A valine exposed on a helix, with alanine, leucine and methionine nearby, sat at the centre of the site on this bacterial superoxide dismutase. The binder was a nanobody. Every structure and binding outcome described here was computed, not measured.

Target sequence: MKKPAFLSILWVIAATGTLWAAMPRADAHCQIPCGIYDDPVRFTQLEEHIATIEKSMKQIIDLADEAEHANQLVRWVMNKEDHAGQFADIVTAYFLQQRIKPAAKDDDMYNDYIEHVTLCHKMLVTVMKAKQTTDLAHCETLRALVAEFRETYFHEH

Starting nanobody, numbered sequentially along the chain: QVKLEESGGGLVQAGGSLRLSCAASGRTSIISITGWFRQTPGKERELVAAIRSSGGAIHYADSVKGRFTISRDNAKSTVYLQMNSLKPEDTAVYYCAAFNVKAGTPYWGPGTQVTVSS

Co-folded model of the target and the binder:
């Protein structure tokens, strides 16, 4: 994935160093319009990515020992890679960057913030393991993490 | 760990030929499939050809069938892509990929540029 625009953004930040103390961390680089979010759709997408990763793993396992099927195996490996990447992109670009707001230690939302970041980190580590193996247990773990994240995210304790 | 290095790219006139090489080093015994991919700016990598390490099963994309040939030299741990009857639309960066299908992971080479002038 190519990000040439990121290089030009970095030196703009350095030029405005005195303003960052007075401004909240703004959503200046939203991938979707600011203020227009569909959180339940993102959870559905995460679940669909897990299902696709799992299906890809099963197909790789089923086909790995056969003498034929080079194209099919390549396609399933690349499909697993792609959907693991898309899962990680949602967790980082949507949730961590846009929806989970930092909270200071004395903020009433501090514990919720820490819990959400911790669950997102666990999801990212687990999907990396799913990307690197055909161990179906990682898909089970991902499902449990997404369910726990959904529960805590929408309850807003 | 597997390391891949492509070579043989370059500039060629339409109708010409090039032979790409993909040399593998490291733990090459884990490689189940070696493939060639290509990518033009702004597009996703596309599978061009693939060959299994055992059994020798081969796949070609429709766009290159009859013009390109994938082969391997087991003694050199090297996979080749012979590209004949080259067209300007074959211009791309060509990547070698090695697949460990038990782990379900790819290893990528750094790529080699192929440019076909009209």
């Amino acid at each position: 994935m190519k990000k040439p625009a990121f290089l030009s953004i970095l030196w703009v930040i350095a030029a405005t160093g005195t303003l960052w103390a007075a401004m909240p961390r703004a959503d200046a680089h939203c991938q979707i319009p600011c203020g227009i979010y569909d959180d339940p759709v993102r959870f559905t997408q995460l679940e669909e990515h897990i299902a696709t990763i799992e299906k890809s793993m099963k197909q790789i396992i089923d086909l790995a020992d056969e003498a034929e099927h080079a194209n099919q195996l390549v396609r399933w490996v690349m499909n697993k890679e792609d959907h693991a990447g898309q899962f990680a992109d949602i967790v980082t670009a949507y949730f961590l960057q846009q929806r989970i707001k930092p909270a200071a230690k004395d903020d009433d939302m501090y514990n919720d913030y820490i819990e959400h970041v911790t669950l997102c980190h666990k999801m990212l580590v687990t999907v990396m393991k799913a990307k690197q193996t055909t161990d179906l247990a990682h898909c089970e773990t991902l499902r449990a993490l997404v369910a726990e994240f959904r529960e805590t995210y929408f309850h807003e304790h | 760990q597997v390391k891949l290095e492509e070579s043989g790219g370059g500039l060629v006139q339409a109708g010409g030929s090039l032979r790409l090489s993909c040399a593998a080093s490291g733990r090459t015994s884990i490689i189940s499939i070696t493939g060639w991919f290509r990518q033009t700016p702004g597009k996703e990598r596309e599978l061009v050809a693939a060959i299994r390490s055992s059994g020798g099963a081969i796949h070609y994309a429709d766009s290159v069938k009859g013009r390109f040939t994938i082969s391997r030299d087991n003694a050199k741990s090297t996979v080749y892509l012979q590209m004949n009857s080259l067209k300007p639309e074959d211009t791309a960066v060509y990547y070698c990929a090695a697949f460990n299908v038990k782990a379900g992971t790819p290893y990528w080479g750094p790529g080699t540029q192929v440019t076909v002038s009209s």

That valine, target V74, lay against binder I33 in CDR1, F99 in CDR3, and framework F37 and L47. On one side, R52 in CDR2 hydrogen-bonded to the target backbone at A64, E66 and E68. On the other, the CDR3 backbone bonded to target K80, T133 and T134. This design was the first baseline, and each variant was built on the baseline of the moment.

The first variant, A57F with V101T, was predicted to bind more weakly. Binder A57 had rested on target E68, and V101 against target A64 and L73. The variant could not be placed reliably, so crowding by the ring and the cost of a hydroxyl on a nonpolar surface were only possibilities.

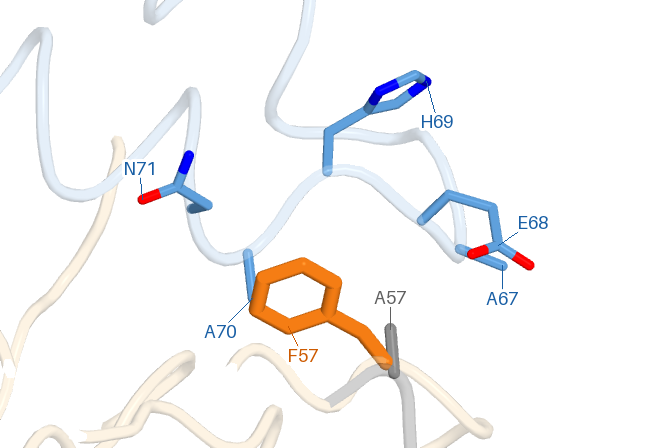
A57F laid onto the baseline pose, with the old side chain gray, the new one orange and target residues A67 to N71 blue. Only one of the repeated predictions is pictured each time, with dashes for its possible hydrogen bonds; the discussion ignores those that don't recur across predictions.

R52L with P106D was predicted to impair binding, and gave no dependable pose. Leucine cannot replace arginine's hydrogen bonds to the target backbone, while aspartate would bring a like charge to target E81, where the proline had rested. Either could have been responsible.

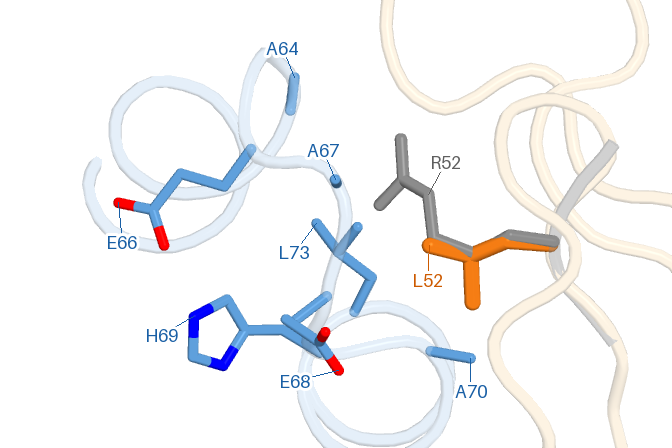
R52L laid onto the baseline pose, near target A64, E66, E68 and A70.

Weaker binding was also predicted for I30S with G56S. Neither binder position had held a consistent contact, and the variant's placement was uncertain, so the contacts offered no explanation.

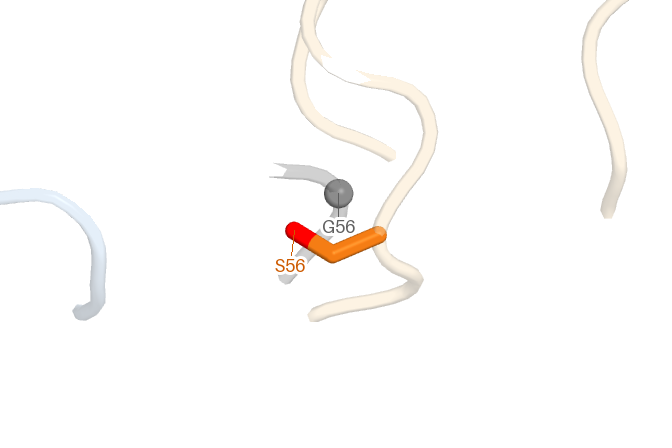
G56S laid onto the baseline pose, with no target residue close enough to draw.

K102T and G104Y together were predicted to bind more weakly. Both original residues had bonded through their backbone, to target T134 and K80 respectively. No convincing complex emerged; perhaps the loop needed the glycine's flexibility or small size to lie there.

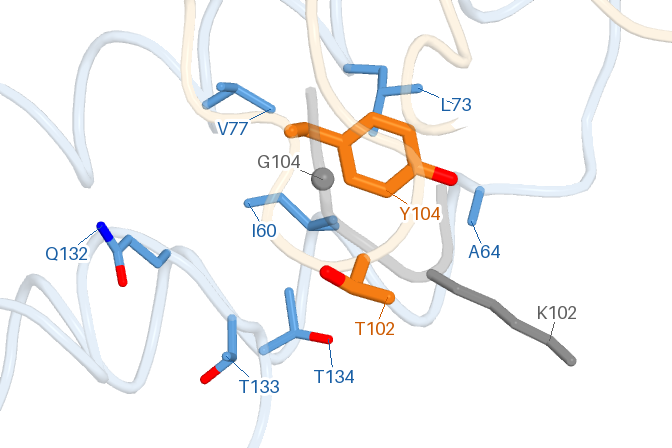
G104Y and K102T, with target V77, Q132, T133 and T134.

Pairing R52W with G104Y was predicted to impair binding, leaving the pose unresolved. An indole is poorly equipped to reproduce arginine's bonds to target A64, E66 and E68, but the loss of the glycine beside target K80 could equally have mattered.

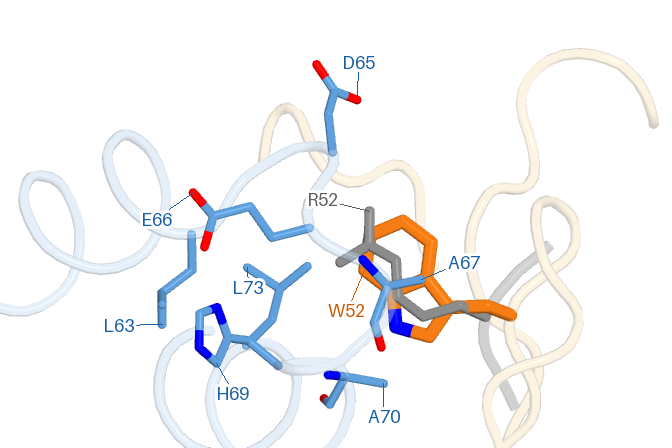
R52W among target L63, E66, A67 and A70.

The variant carrying A57I and H59Y was predicted to bind more weakly. Binder H59 had both touched and hydrogen-bonded to target N71, and A57 had met target E68. Enlarging both may have crowded CDR2, though there was no trustworthy pose to check.

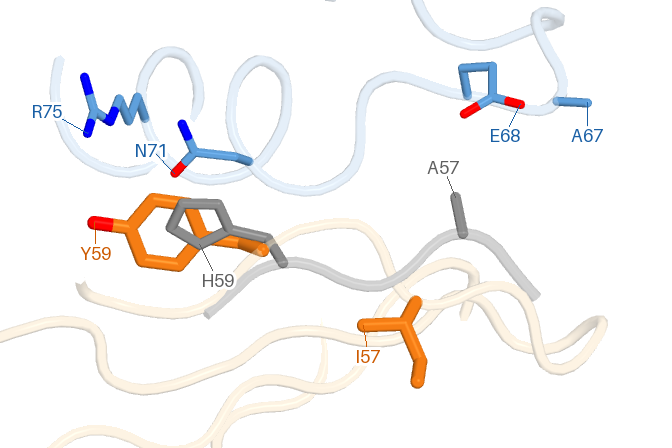
H59Y and A57I laid onto the baseline pose, beside target A67, E68, N71 and R75.

For R52K with T105S, the prediction was weaker binding and no settled placement. Lysine keeps the charge but lacks the broad guanidinium that had bridged the target backbone. Serine lacks the methyl of threonine, which had leaned on target Q132. Their effects could not be separated.

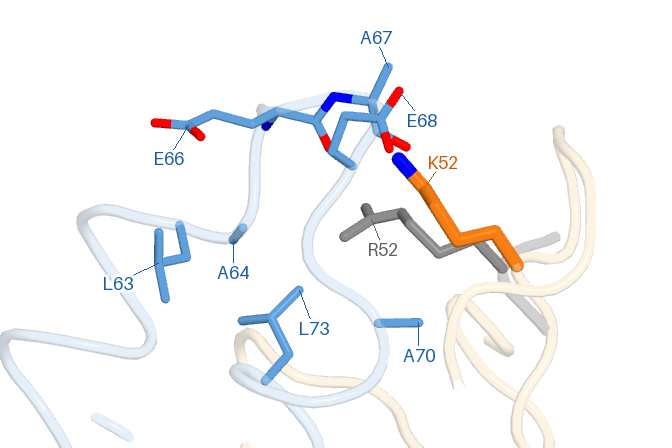
R52K laid onto the baseline pose, near target A64, E66 and E68.

F99Y with A103V was predicted to impair binding. Binder F99 had covered target V74, V77 and M78, an unpromising surface for a hydroxyl. A103 had paired backbone to backbone with target T133, which a branched side chain might disturb. With the pose uncertain, both remained guesses.

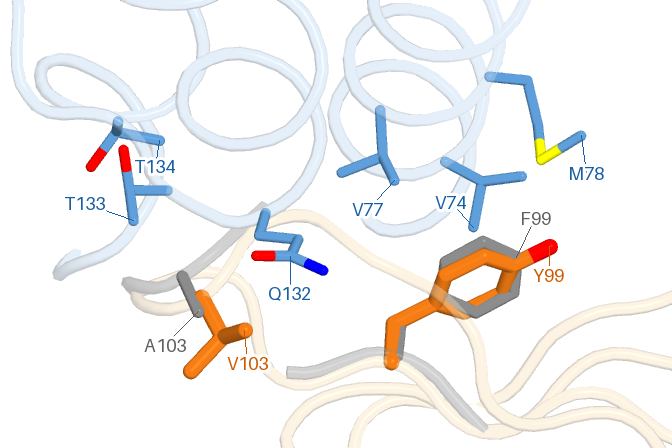
F99Y and A103V laid onto the baseline pose, with target V74, V77, M78 and T133.

F99L with P106S was predicted to bind more tightly and became the baseline. Where proline had only rested against target E81, serine hydrogen-bonded to it through both backbone and side chain, supplying an NH and a hydroxyl that proline lacks. Leucine kept only target V74 from the ring's contacts. Binder I33 moved from target A70, L73 and V74 to D65 and E66, and binder L47 picked up target A70. The new bonds were a plausible source of the gain, though neither change was tested alone.

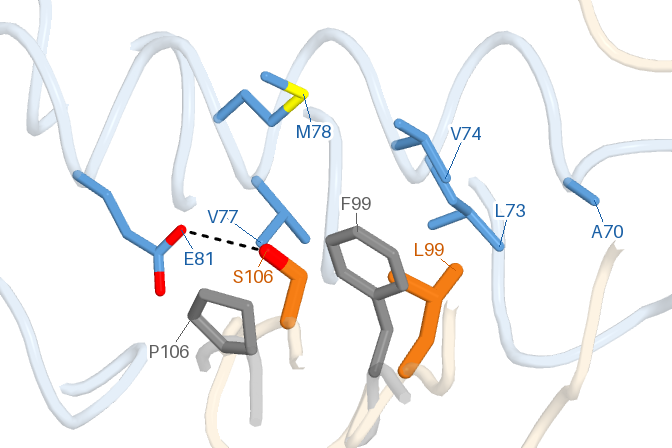
F99L and P106S, with target V74, V77, M78 and E81.

A103P with S106G was predicted to bind far more weakly, and could not be positioned with confidence. Proline has no amide hydrogen and constrains the chain, which may have broken the pairing with target T133. Glycine removed the hydroxyl that had bonded to target E81.

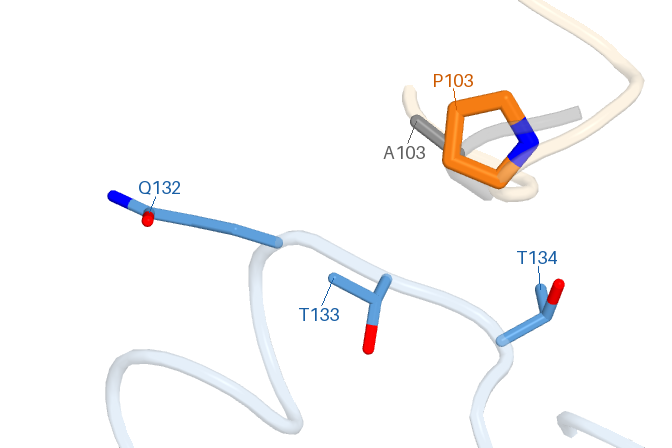
A103P laid onto the baseline pose, beside target Q132, T133 and T134.

L99R with A103V was predicted to impair binding severely. No reliable pose was found, but a charge in place of the leucine on target V74 would probably be costly to bury. The new valine may also have hindered the backbone's approach to target T133.

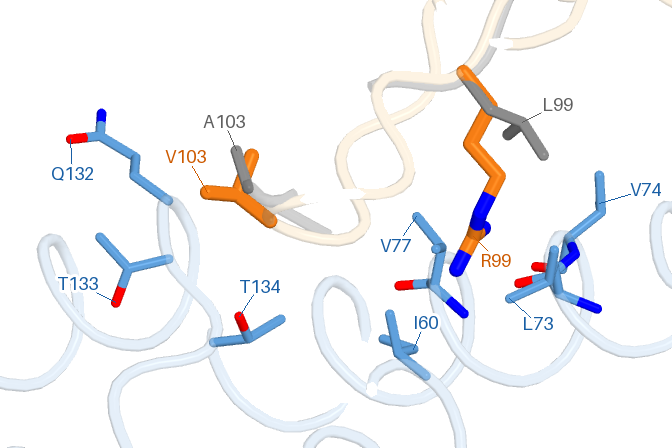
A103V and L99R laid onto the baseline pose, with target L73, V74, V77 and T133.

G56N with L99V was predicted to improve binding, and both were carried forward. The valine met target V77 as well as V74, while position 56 still had no lasting contact. Binder I33 left target D65 and E66 for A70 and L73, R52 gained a bond to the backbone of target A64, and L47 lost target A70. The shorter side chain may have let the nanobody settle onto the helix, although an indirect contribution from asparagine could not be excluded.

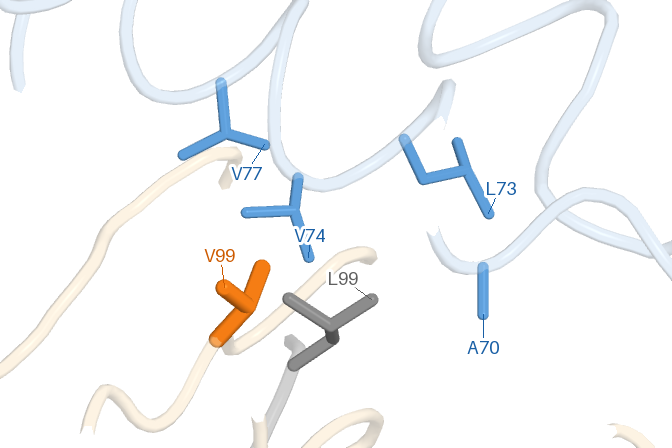
L99V against target A70, L73, V74 and V77.

With A57G and H59Y, the nanobody was predicted to bind more tightly, and this became the baseline. Alanine, by now resting on target A67, gave way to a glycine that only grazed target A67 and A70. Tyrosine lay on target N71 as histidine had. Since H59Y had fared worse alongside A57I, a small residue at 57 may have been what accommodated it, although the baseline had also changed in between.

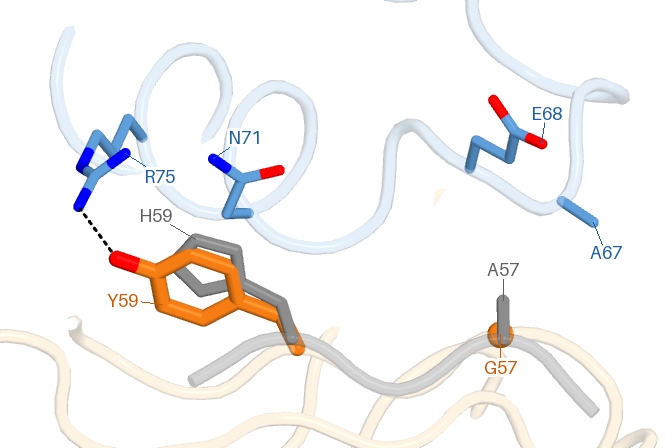
H59Y and A57G, with target A67, E68, N71 and R75.

G57R with V99I was predicted to bind more weakly. Arginine made fuller contact with target A67, and isoleucine kept target V74 and V77. The contacts did not explain the loss, though both changes added bulk.

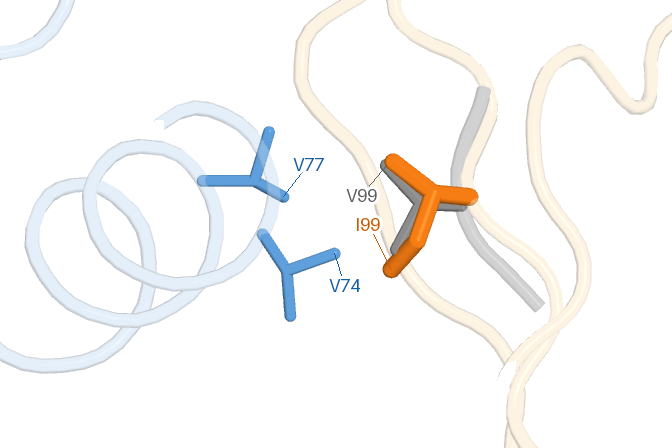
V99I against target V74 and V77.

Much weaker binding was predicted for V101F with K102Y. Phenylalanine still met target A64 and L73, and tyrosine retained the backbone bond to target T134. The rings may have fitted less comfortably, but the unchanged contacts gave no clear reason.

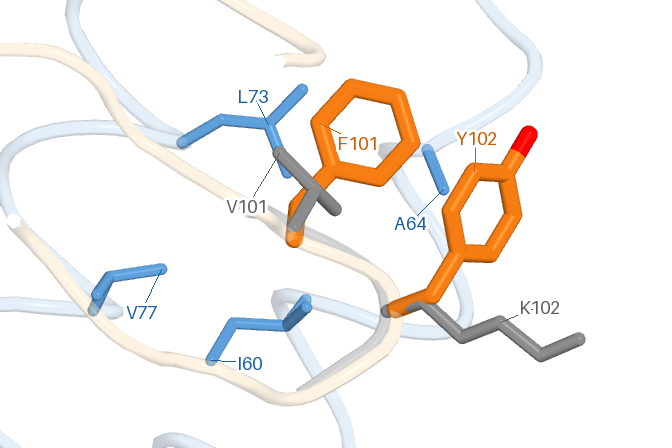
V101F and K102Y, with the old binder laid onto the new pose, near target I60, A64, L73 and V77.

G57V with V101L was predicted to impair binding greatly. Leucine kept target L73 but lost A64, and the valine at 57 found no stable partner. Binder I58 gained target A70, but I33 lost target L73, and R52 lost both its bond to target E66 and its contact with A67. The larger side chains may have pushed the loops out of position.

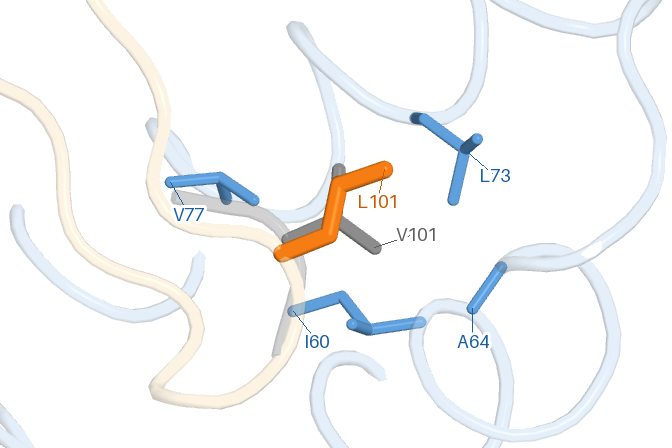
V101L among target I60, A64, L73 and V77.

The R52E and T105A variant was predicted to bind far more weakly. Glutamate, whose carboxylate cannot donate to backbone carbonyls, lost the bonds to target A64 and E66 and simply lay on A70. Alanine only brushed target V77, E81 and Q132, where threonine had sat against Q132. Binder V99 also lost target V74. New contacts from binder L47 to target V74 and from binder A103 to the backbone of target T134 apparently did not compensate.

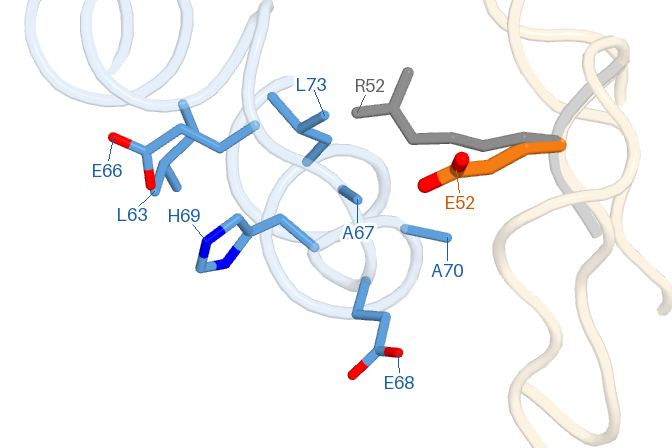
R52E near target E66, A67, E68 and A70.

G57L with T105F was predicted to impair binding sharply, with no credible pose. The glycine had skimmed target A67 and A70, and the threonine had met target Q132. Either place may have lacked room for a large hydrophobic group.

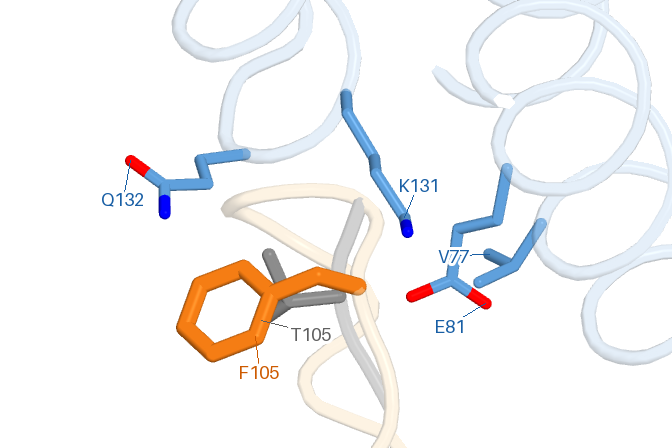
T105F with target V77, E81, K131 and Q132.

The best design overall carried G56N, A57G, H59Y, F99V and P106S. It was predicted to bind far more tightly than the start, with a confidently modelled interface.

Final sequence: QVKLEESGGGLVQAGGSLRLSCAASGRTSIISITGWFRQTPGKERELVAAIRSSGNGIYYADSVKGRFTISRDNAKSTVYLQMNSLKPEDTAVYYCAAVNVKAGTSYWGPGTQVTVSS

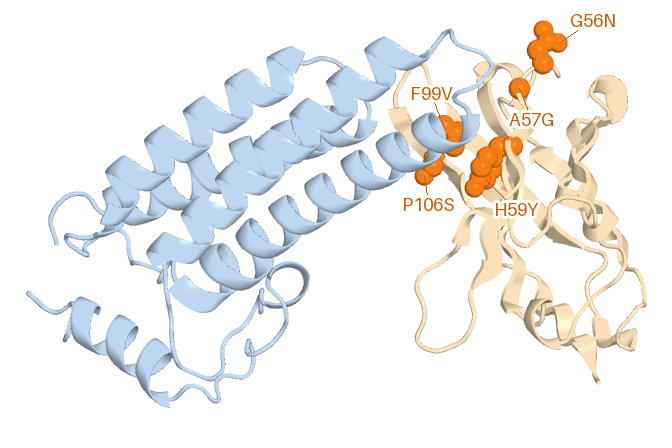
The whole final complex, with the target pale blue, the binder pale orange and the side chains that differ from the start as orange spheres.

Because changes came in pairs, the preferences at single positions are inferences. The predictions favored nonpolar cover for target A64, A70, L73, V74, V77 and M78, supplied by binder I33, F37 and W108 and by compact valines at 99 and 101. Around that patch they favored hydrogen bonds: binder R52 to the backbone of target A64 and E66, serine at 106 to target E81, and the backbone of binder K102, A103 and G104 to target T134, T133 and K80. Binder T105 suited target Q132, and Y59 suited target N71 when paired with glycine at 57. On the binder, the predictions argued against bulk at 57, 101, 104 or 105, charge at 99, valine or proline at 103, and replacing R52, even with lysine.